The starting design is a 72-residue minibinder that lays its first strand alongside a strand of the target and rests two helices on the adjoining surface. The target is 5-hydroxyisourate hydrolase-like isoform X2 from Narcine bancroftii, or possibly one domain of it.

Target: MTAPRLQHIQHHLVARKCNCQERNMSESVLTTHILNTTQGIPAARLAVCVSRLENEQWKEMARGVTNSDGRCPGLFTSQTFTPGIYKMKFATNEYWQSLKVTSFYPYIEIVFNVSDTSQKYHIALLMNPFSYTTYRGS

Starting design: GKVYVETHLPDPEGNLYYSAEEFDYEDGDPESRREAYLKAFEAALSFLPEEEREKNRFRLREFVLEMAESLQ

Co-folded model of the target and the binder:
Amino acid sequence: MTAPRLQHIQHHLVARKCNCQERNMSESVLTTHILNTTQGIPAARLAVCVSRLENEQWKEMARGVTNSDGRCPGLFTSQTFTPGIYKMKFATNEYWQSLKVTSFYPYIEIVFNVSDTSQKYHIALLMNPFSYTTYRGS
Amino acid sequence: GKVYVETHLPDPEGNLYYSAEEFDYEDGDPESRREAYLKAFEAALSFLPEEEREKNRFRLREFVLEMAESLQ
Repeated sequence: MTAPRLQHIQHHLVARKCNCQERNMSESVLTTHILNTTQGIPAARLAVCVSRLENEQWKEMARGVTNSDGRCPGLFTSQTFTPGIYKMKFATNEYWQSLKVTSFYPYIEIVFNVSDTSQKYHIALLMNPFSYTTYRGS
Repeated sequence: GKVYVETHLPDPEGNLYYSAEEFDYEDGDPESRREAYLKAFEAALSFLPEEEREKNRFRLREFVLEMAESLQ
């Protein structure tokens, strides 16, 4: 068993140190964190897809699967981050099916505007089989 | 600054709706930010079944603090 909790701690400490100096090239600018509120645990092994709206169609920009902490480290970096309309699609039905639970939503999508690409965006998702909550700061 | 929280759920008749709230915090004040995120989390918990509310308070404290400490 490698150490996913160690990853969480290291990421937290590194993020604080990196705010001033070595950011940009590999730094995640769009992140997510997903919690399963039915069990009160992170939602692990949940597929996430990031798309940007281009010419009235969604262009897929990145994919990931959440780790044991409910995160996708390195999902989206600054190299392709331009202003626009983005969405994150969460494959929540597959997640609940793996727990043998019927869910109301076949998937969840969060659509948001990005106007200032010098900022980082964090999309948090709390979910149970019939509801979800998202947070947005700043 | 502000934290916005949106909860999406069906009503008893099956129609979809959402609740949205916002909580203010003082820019440059990490404790004020942490407090606002804790209030937002409590608001989100209010839409959960009671048994899920208690289950989540202790297990999700780290989640709330991390969101509040994600410095912008």

Binder strand 1 pairs with target Y132, T134, R136 and S138 through backbone hydrogen bonds. Helix 1 leans on target L126, T133 and Y135, while helix 2 runs past target H33 to G40 and reaches target R71. Every structure and binding outcome here is a computer prediction, with nothing measured.

Is the interaction with the target likely to be reinforced by P10→V + K55→R + S70→E? P10 lies against target F104, K55 bonds to the backbone of target T38, and S70 has no lasting partner. Yes, likely reinforced, and this becomes the running best. V10 adds packing and a backbone hydrogen bond with target F130, plausibly because valine has the backbone NH that proline lacks. R55 keeps the lysine's contacts, and E70 gains a salt bridge to target R71 and a hydrogen bond to target H122. The three share the credit.

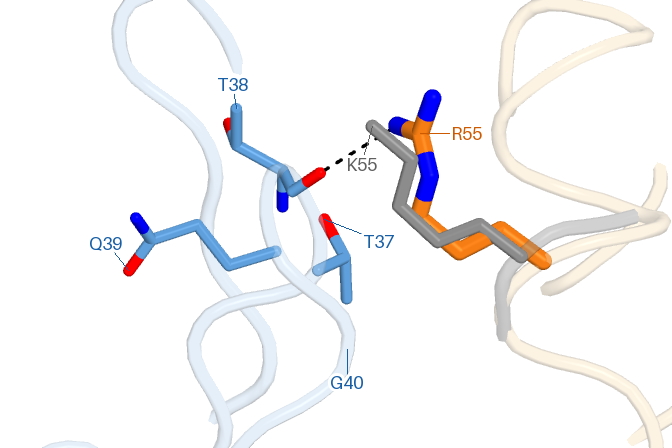
K55→R beside target T37 to G40, with the old side chain gray, the new one orange and target residues blue. Here and below, any dashes link polar atoms that lie close in one sampled model; only those that persist from model to model count as bonds in the text.

E52 hydrogen-bonds to target T37 and N128, and E70 pairs with target R71 and H122. What is the expected affinity change for the E52→V + E70→A variant? A decrease. V52 only grazes target T37, A70 loses contact, and the binder shifts. Removing polar links at both ends of helix 2 probably loosens it.

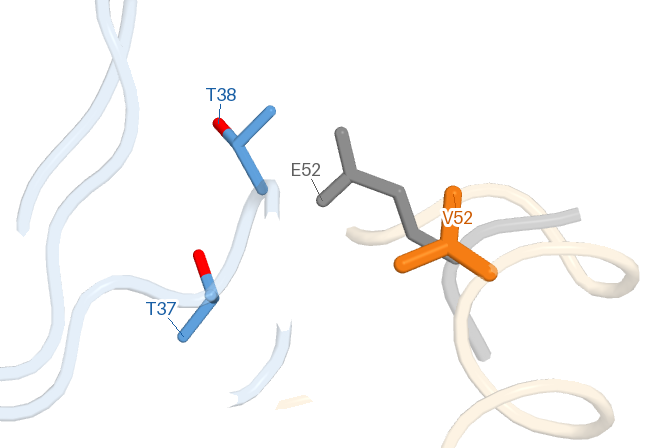
E52→V near target T37 and T38, with the old binder laid onto the new pose.

V5 rests on target Y135, L16 rests on target F104, and E66 forms a salt bridge with target R71. Quick check on V5→A + L16→A + E66→D: predicted gain, loss, or wash? A loss. A5 hardly reaches the target, and A16 and D66 hold no contact. All three side chains are shorter, so lost reach is the likely cause.

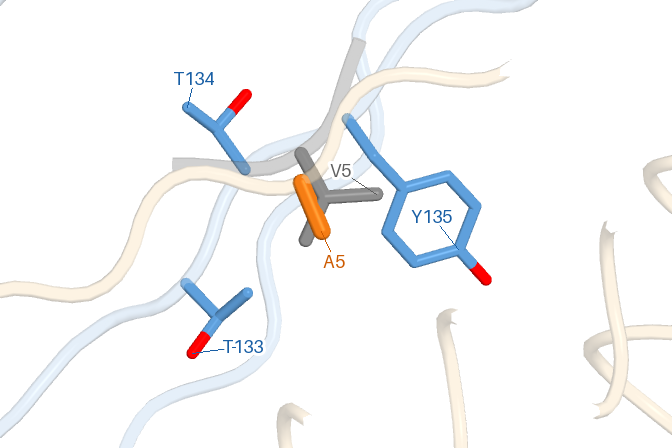
V5→A near target T133, T134 and Y135.

Is binding likely to be reinforced by Y4→D, where Y4 meets target R136 with both its backbone and its ring? No, likely left as is, so the running best stays. D4 keeps the backbone bond and gives up the packing, which suggests the ring contributes little.

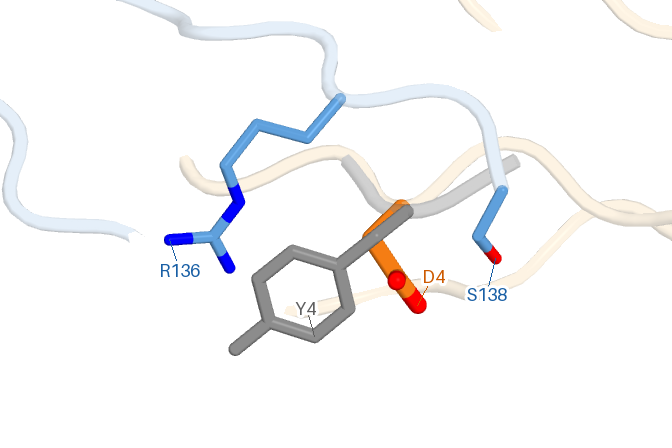
Y4→D near target R136 and S138.

F58 has no stable target contact, while F63 covers target H33, L35, A124 and L126. What is the expected affinity change for F58→P + F63→I? An increase, and both changes carry forward. P58 stays out of contact, and I63 touches only target H33 and L35. A smaller hydrophobic side chain may seat helix 2 more comfortably, but the contacts do not explain the gain or show which change supplies it.

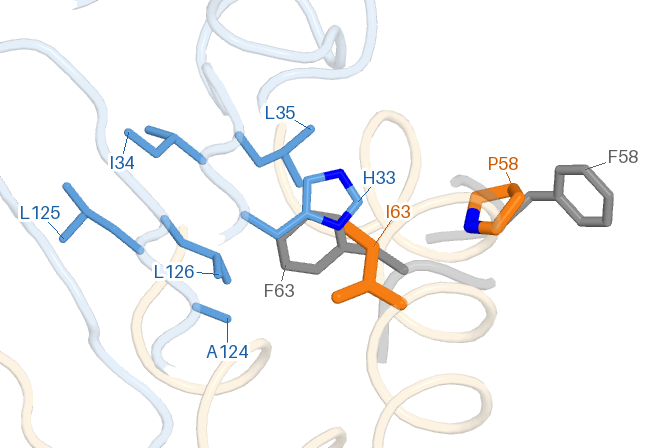
F63→I, made with F58→P, with target H33 to L35 and A124 to L126.

V5 sits against target Y135, H8 pairs with and lies on target Y132, and L60 touches target L126 and Y135. Is V5→F + H8→Y + L60→F a predicted gain, loss, or wash? A large loss. F5 adds target T133, Y8 keeps the same contacts, and F60 touches target L35, T37 and L126. Binder L9 loses its backbone bond to target Y105. Three larger side chains may crowd the interface, though none can be singled out.

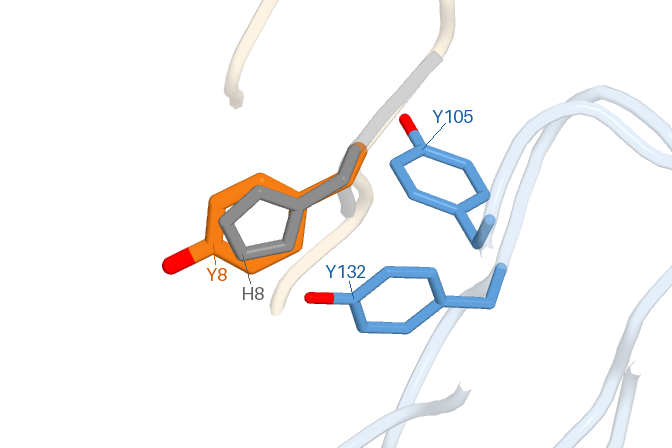
H8→Y near target Y105 and Y132.

Y4 lies on target R136, and L60 and V64 both meet target Y135, with L60 also on target L126. Is the interaction likely to be reinforced by Y4→W + L60→K + V64→T? No, likely undermined, and severely. W4 keeps only the backbone bond, K60 and T64 lose contact, and the binder moves. Since losing the packing at position 4 was tolerated earlier, the likelier cause is charged and polar side chains facing a hydrophobic patch.

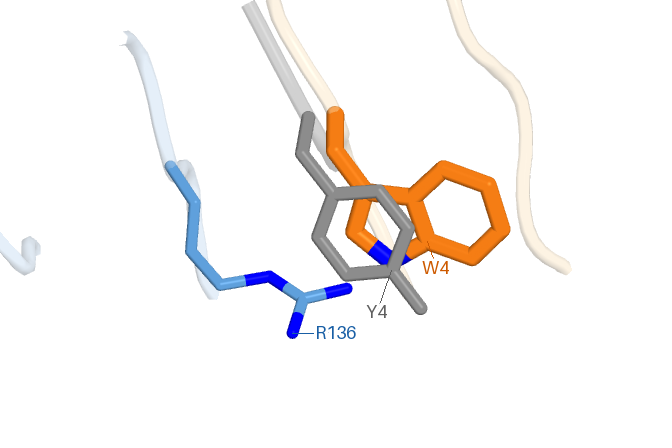
Y4→W beside target R136.

What is the expected affinity change for A43→I, at a helix 1 position with no regular target contact? An increase, making this the running best. I43 has no such contact either, but binder F41 and A44 now settle on target L126, and N56 bonds to the backbone of target T38. The effect looks indirect, perhaps through how helix 1 packs within the binder.

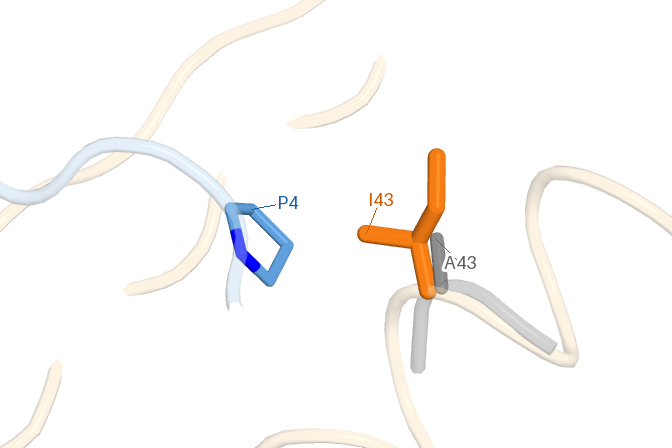
A43→I with target P4, the old binder laid onto the new pose.

A44 nestles against target L126 and T133. Quick check on A44→P: predicted gain, loss, or wash? A large loss. P44 keeps both contacts and adds target Y135, while binder E52 loses its bonds to target T37 and N128. Proline cannot donate a helical hydrogen bond, so it probably distorts helix 1.

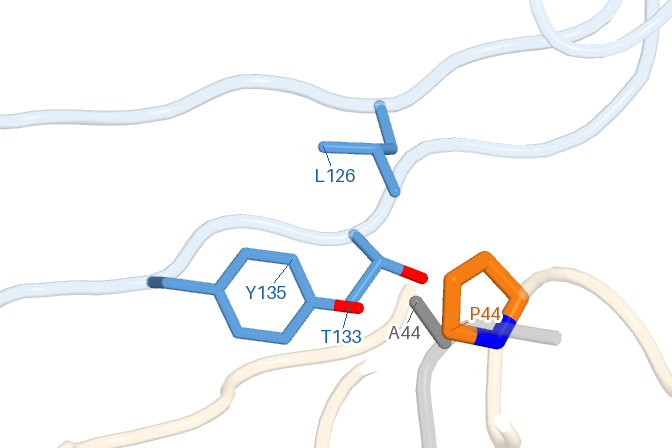
A44→P among target L126, T133 and Y135.

Is binding likely to be reinforced by V10→Y, where V10 touches target F104 and F130 and pairs with the latter's backbone? No, likely much weakened. Y10 retains target F104 and the backbone bond but no longer packs against target F130, and E52 again loses its bonds. Compact valine seems to fit these two rings better than tyrosine does.

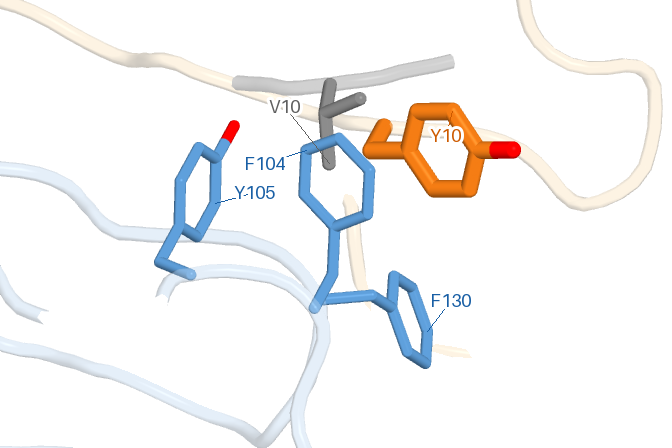
V10→Y near target F104, Y105 and F130.

T7 makes a hydrogen bond to target T133. What is the expected affinity change for the T7→L variant? A large decrease. L7 presses against target T133 but has no hydroxyl to bond with it. That probably leaves the target's own hydroxyl covered and without its partner.

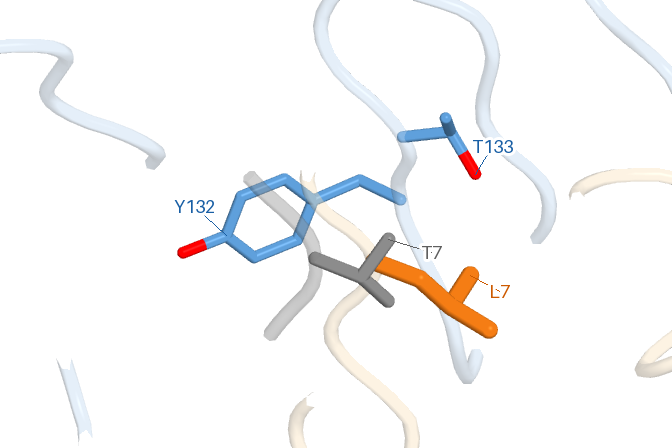
T7→L beside target Y132 and T133.

K2 and V3 only brush the end of the target strand, between Y135 and S138. Is K2→L + V3→A a predicted gain, loss, or wash? A wash, and neither is kept. L2 remains peripheral, and A3 meets target Y135 as binder V5 leaves it. This end of the strand seems tolerant.

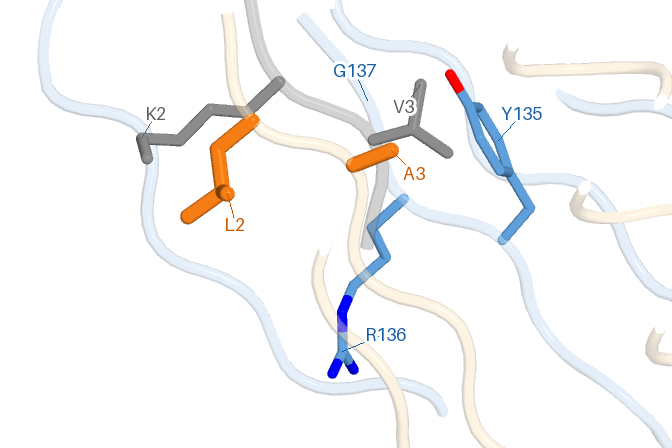
V3→A, made with K2→L, near target Y135, R136 and G137.

T7 bonds to target T133, and E70 pairs with target R71. Is the interaction likely to be reinforced by T7→L + E70→I? No, likely undermined. The binder shifts, leaving L7 skimming target S131 to T133 and I70 skimming target K120 and H122. Losing both polar links is a plausible cause, though the contacts do not explain why the drop is milder than with T7→L alone.

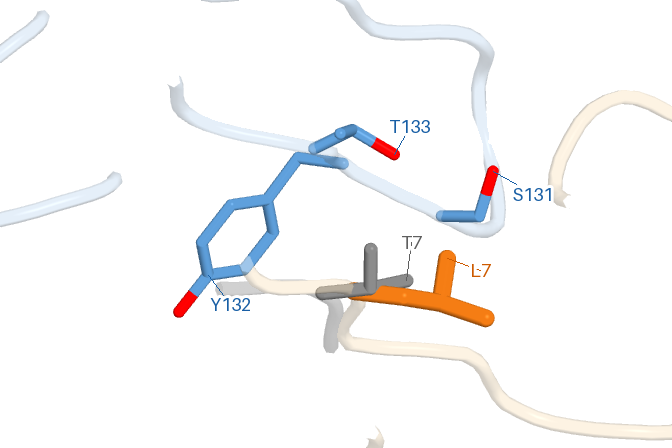
T7→L near target S131, Y132 and T133.

N56 hydrogen-bonds to the backbone of target T37, T38 and G40. What is the expected affinity change for N56→L? A large decrease. L56 merely rests on target T37. Leucine is close to asparagine in size, so the missing amide, well suited to an exposed loop backbone, is the likely reason.

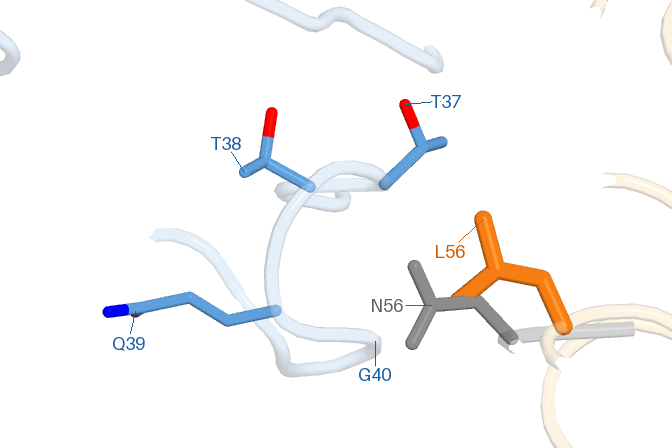
N56→L beside target T37, T38, Q39 and G40.

In the running best, E6 pairs with the backbone of target T134 and forms a salt bridge with target R136. Quick check on E6→M: predicted gain, loss, or wash? A loss. M6 preserves the strand pairing but not the salt bridge, which suggests the negative charge is useful here.

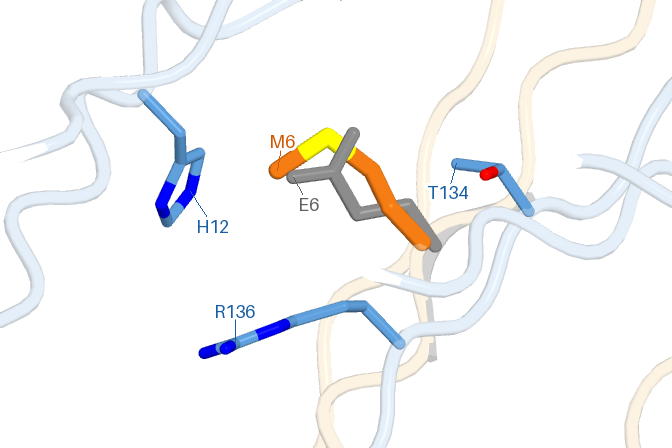
E6→M with target H12, T134 and R136.

Y4 lies on target R136, L9 touches target S131 and bonds through its backbone to target Y105, and V10 meets target F104 and F130. Is binding likely to be reinforced by Y4→N + L9→V + V10→A? No, likely undermined by a wide margin. N4 keeps only its backbone bond, V9 loses target Y105, A10 stops packing on target F130, and the binder shifts. Given the tolerance at position 4, the changes at 9 and 10 are the stronger suspects.

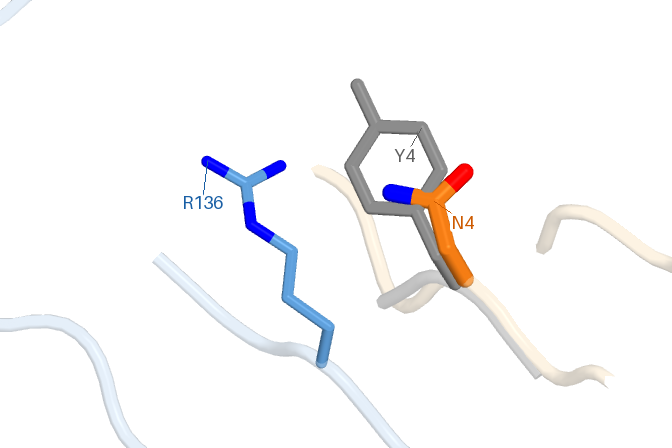
Y4→N beside target R136.

What is the expected affinity change for T7→V, at the threonine that bonds to target T133? A large decrease. V7 touches target T133 without a hydrogen bond, and the binder moves. Valine has nearly threonine's shape, so this points to the hydroxyl as what matters, in keeping with both leucine designs.

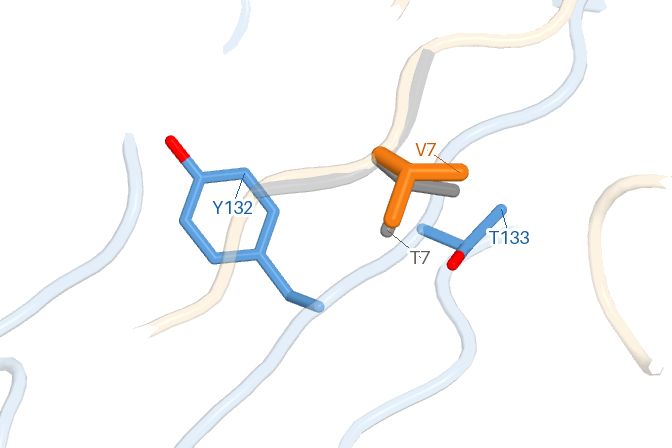
T7→V beside target Y132 and T133.

E6 engages target T134 and R136, Y18 has no persistent target contact, and N56 holds the target loop from T37 to G40. Is E6→T + Y18→L + N56→Y a predicted gain, loss, or wash? A large loss. The binder cannot be placed with confidence, so no new contacts can be read. Removing the charge at 6 and the amide at 56 each hurt separately, and may do so again here.

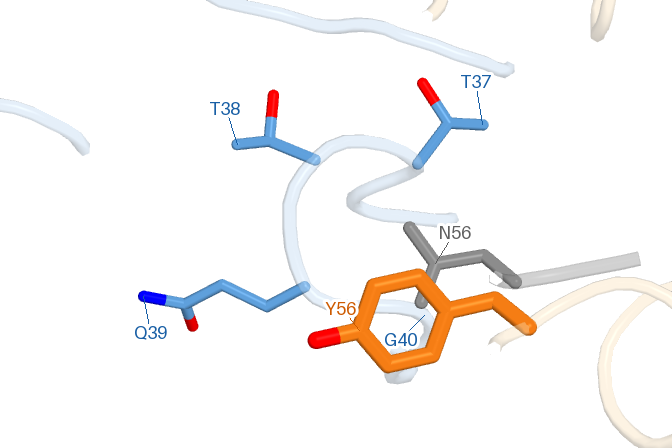
N56→Y near target T37 to G40.

Is the interaction likely to be reinforced by R57→E, at a helix 2 position that stays clear of the target? Yes, likely reinforced, and the change is kept. E57 also stays clear, while binder Y37 gains packing and a hydrogen bond with target G137. The charge reversal may act through the binder's fold or overall charge, but no direct contact accounts for it.

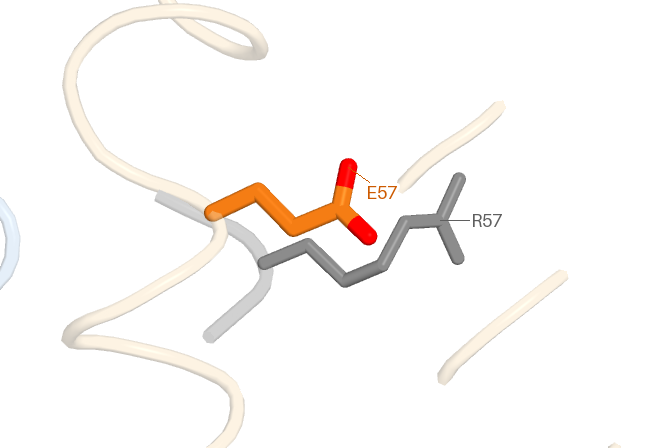
R57→E, with no target residue close enough to be drawn.

The best design overall carries P10→V + A43→I + K55→R + R57→E + F58→P + F63→I + S70→E. It is predicted to bind far better than the start, with a confidently modelled interface.

Final design: GKVYVETHLVDPEGNLYYSAEEFDYEDGDPESRREAYLKAFEIALSFLPEEERERNEPRLREIVLEMAEELQ

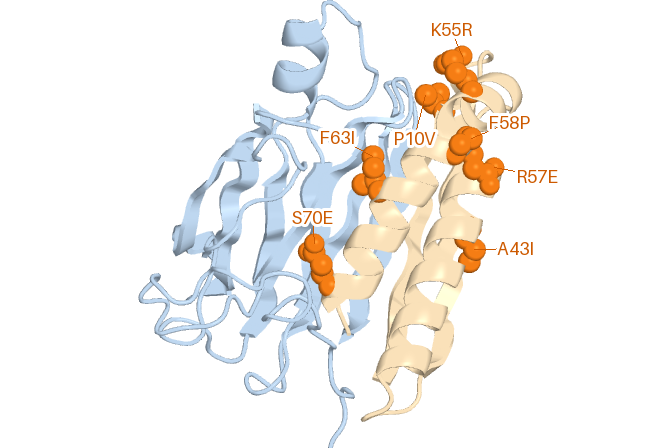
The whole final complex, with the target pale blue, the binder pale orange and side chains that differ from the start as orange spheres.

For this target, the predictions favor a binder strand paired along target F130 to S138. On that strand they favor a threonine hydroxyl at 7 for target T133, an acid at 6 for target R136, and valine at 10 for target F104 and F130. Side chains at binder positions 2 to 4 appear to matter less.

On helix 2, they favor asparagine at 56 for the backbone of the target's T37 loop. Designs that change several positions also support glutamates at 52 and 70, facing target N128 and R71, and medium-sized hydrophobic side chains at 5, 60, 63 and 64, around target L35, L126 and Y135. Positions outside the interface, such as 43 and 57, can help too.

The predictions disfavor hydrophobic replacements for the polar contacts and proline at 44. With less certainty, they also disfavor crowding the hydrophobic patch with aromatic rings or facing it with polar side chains.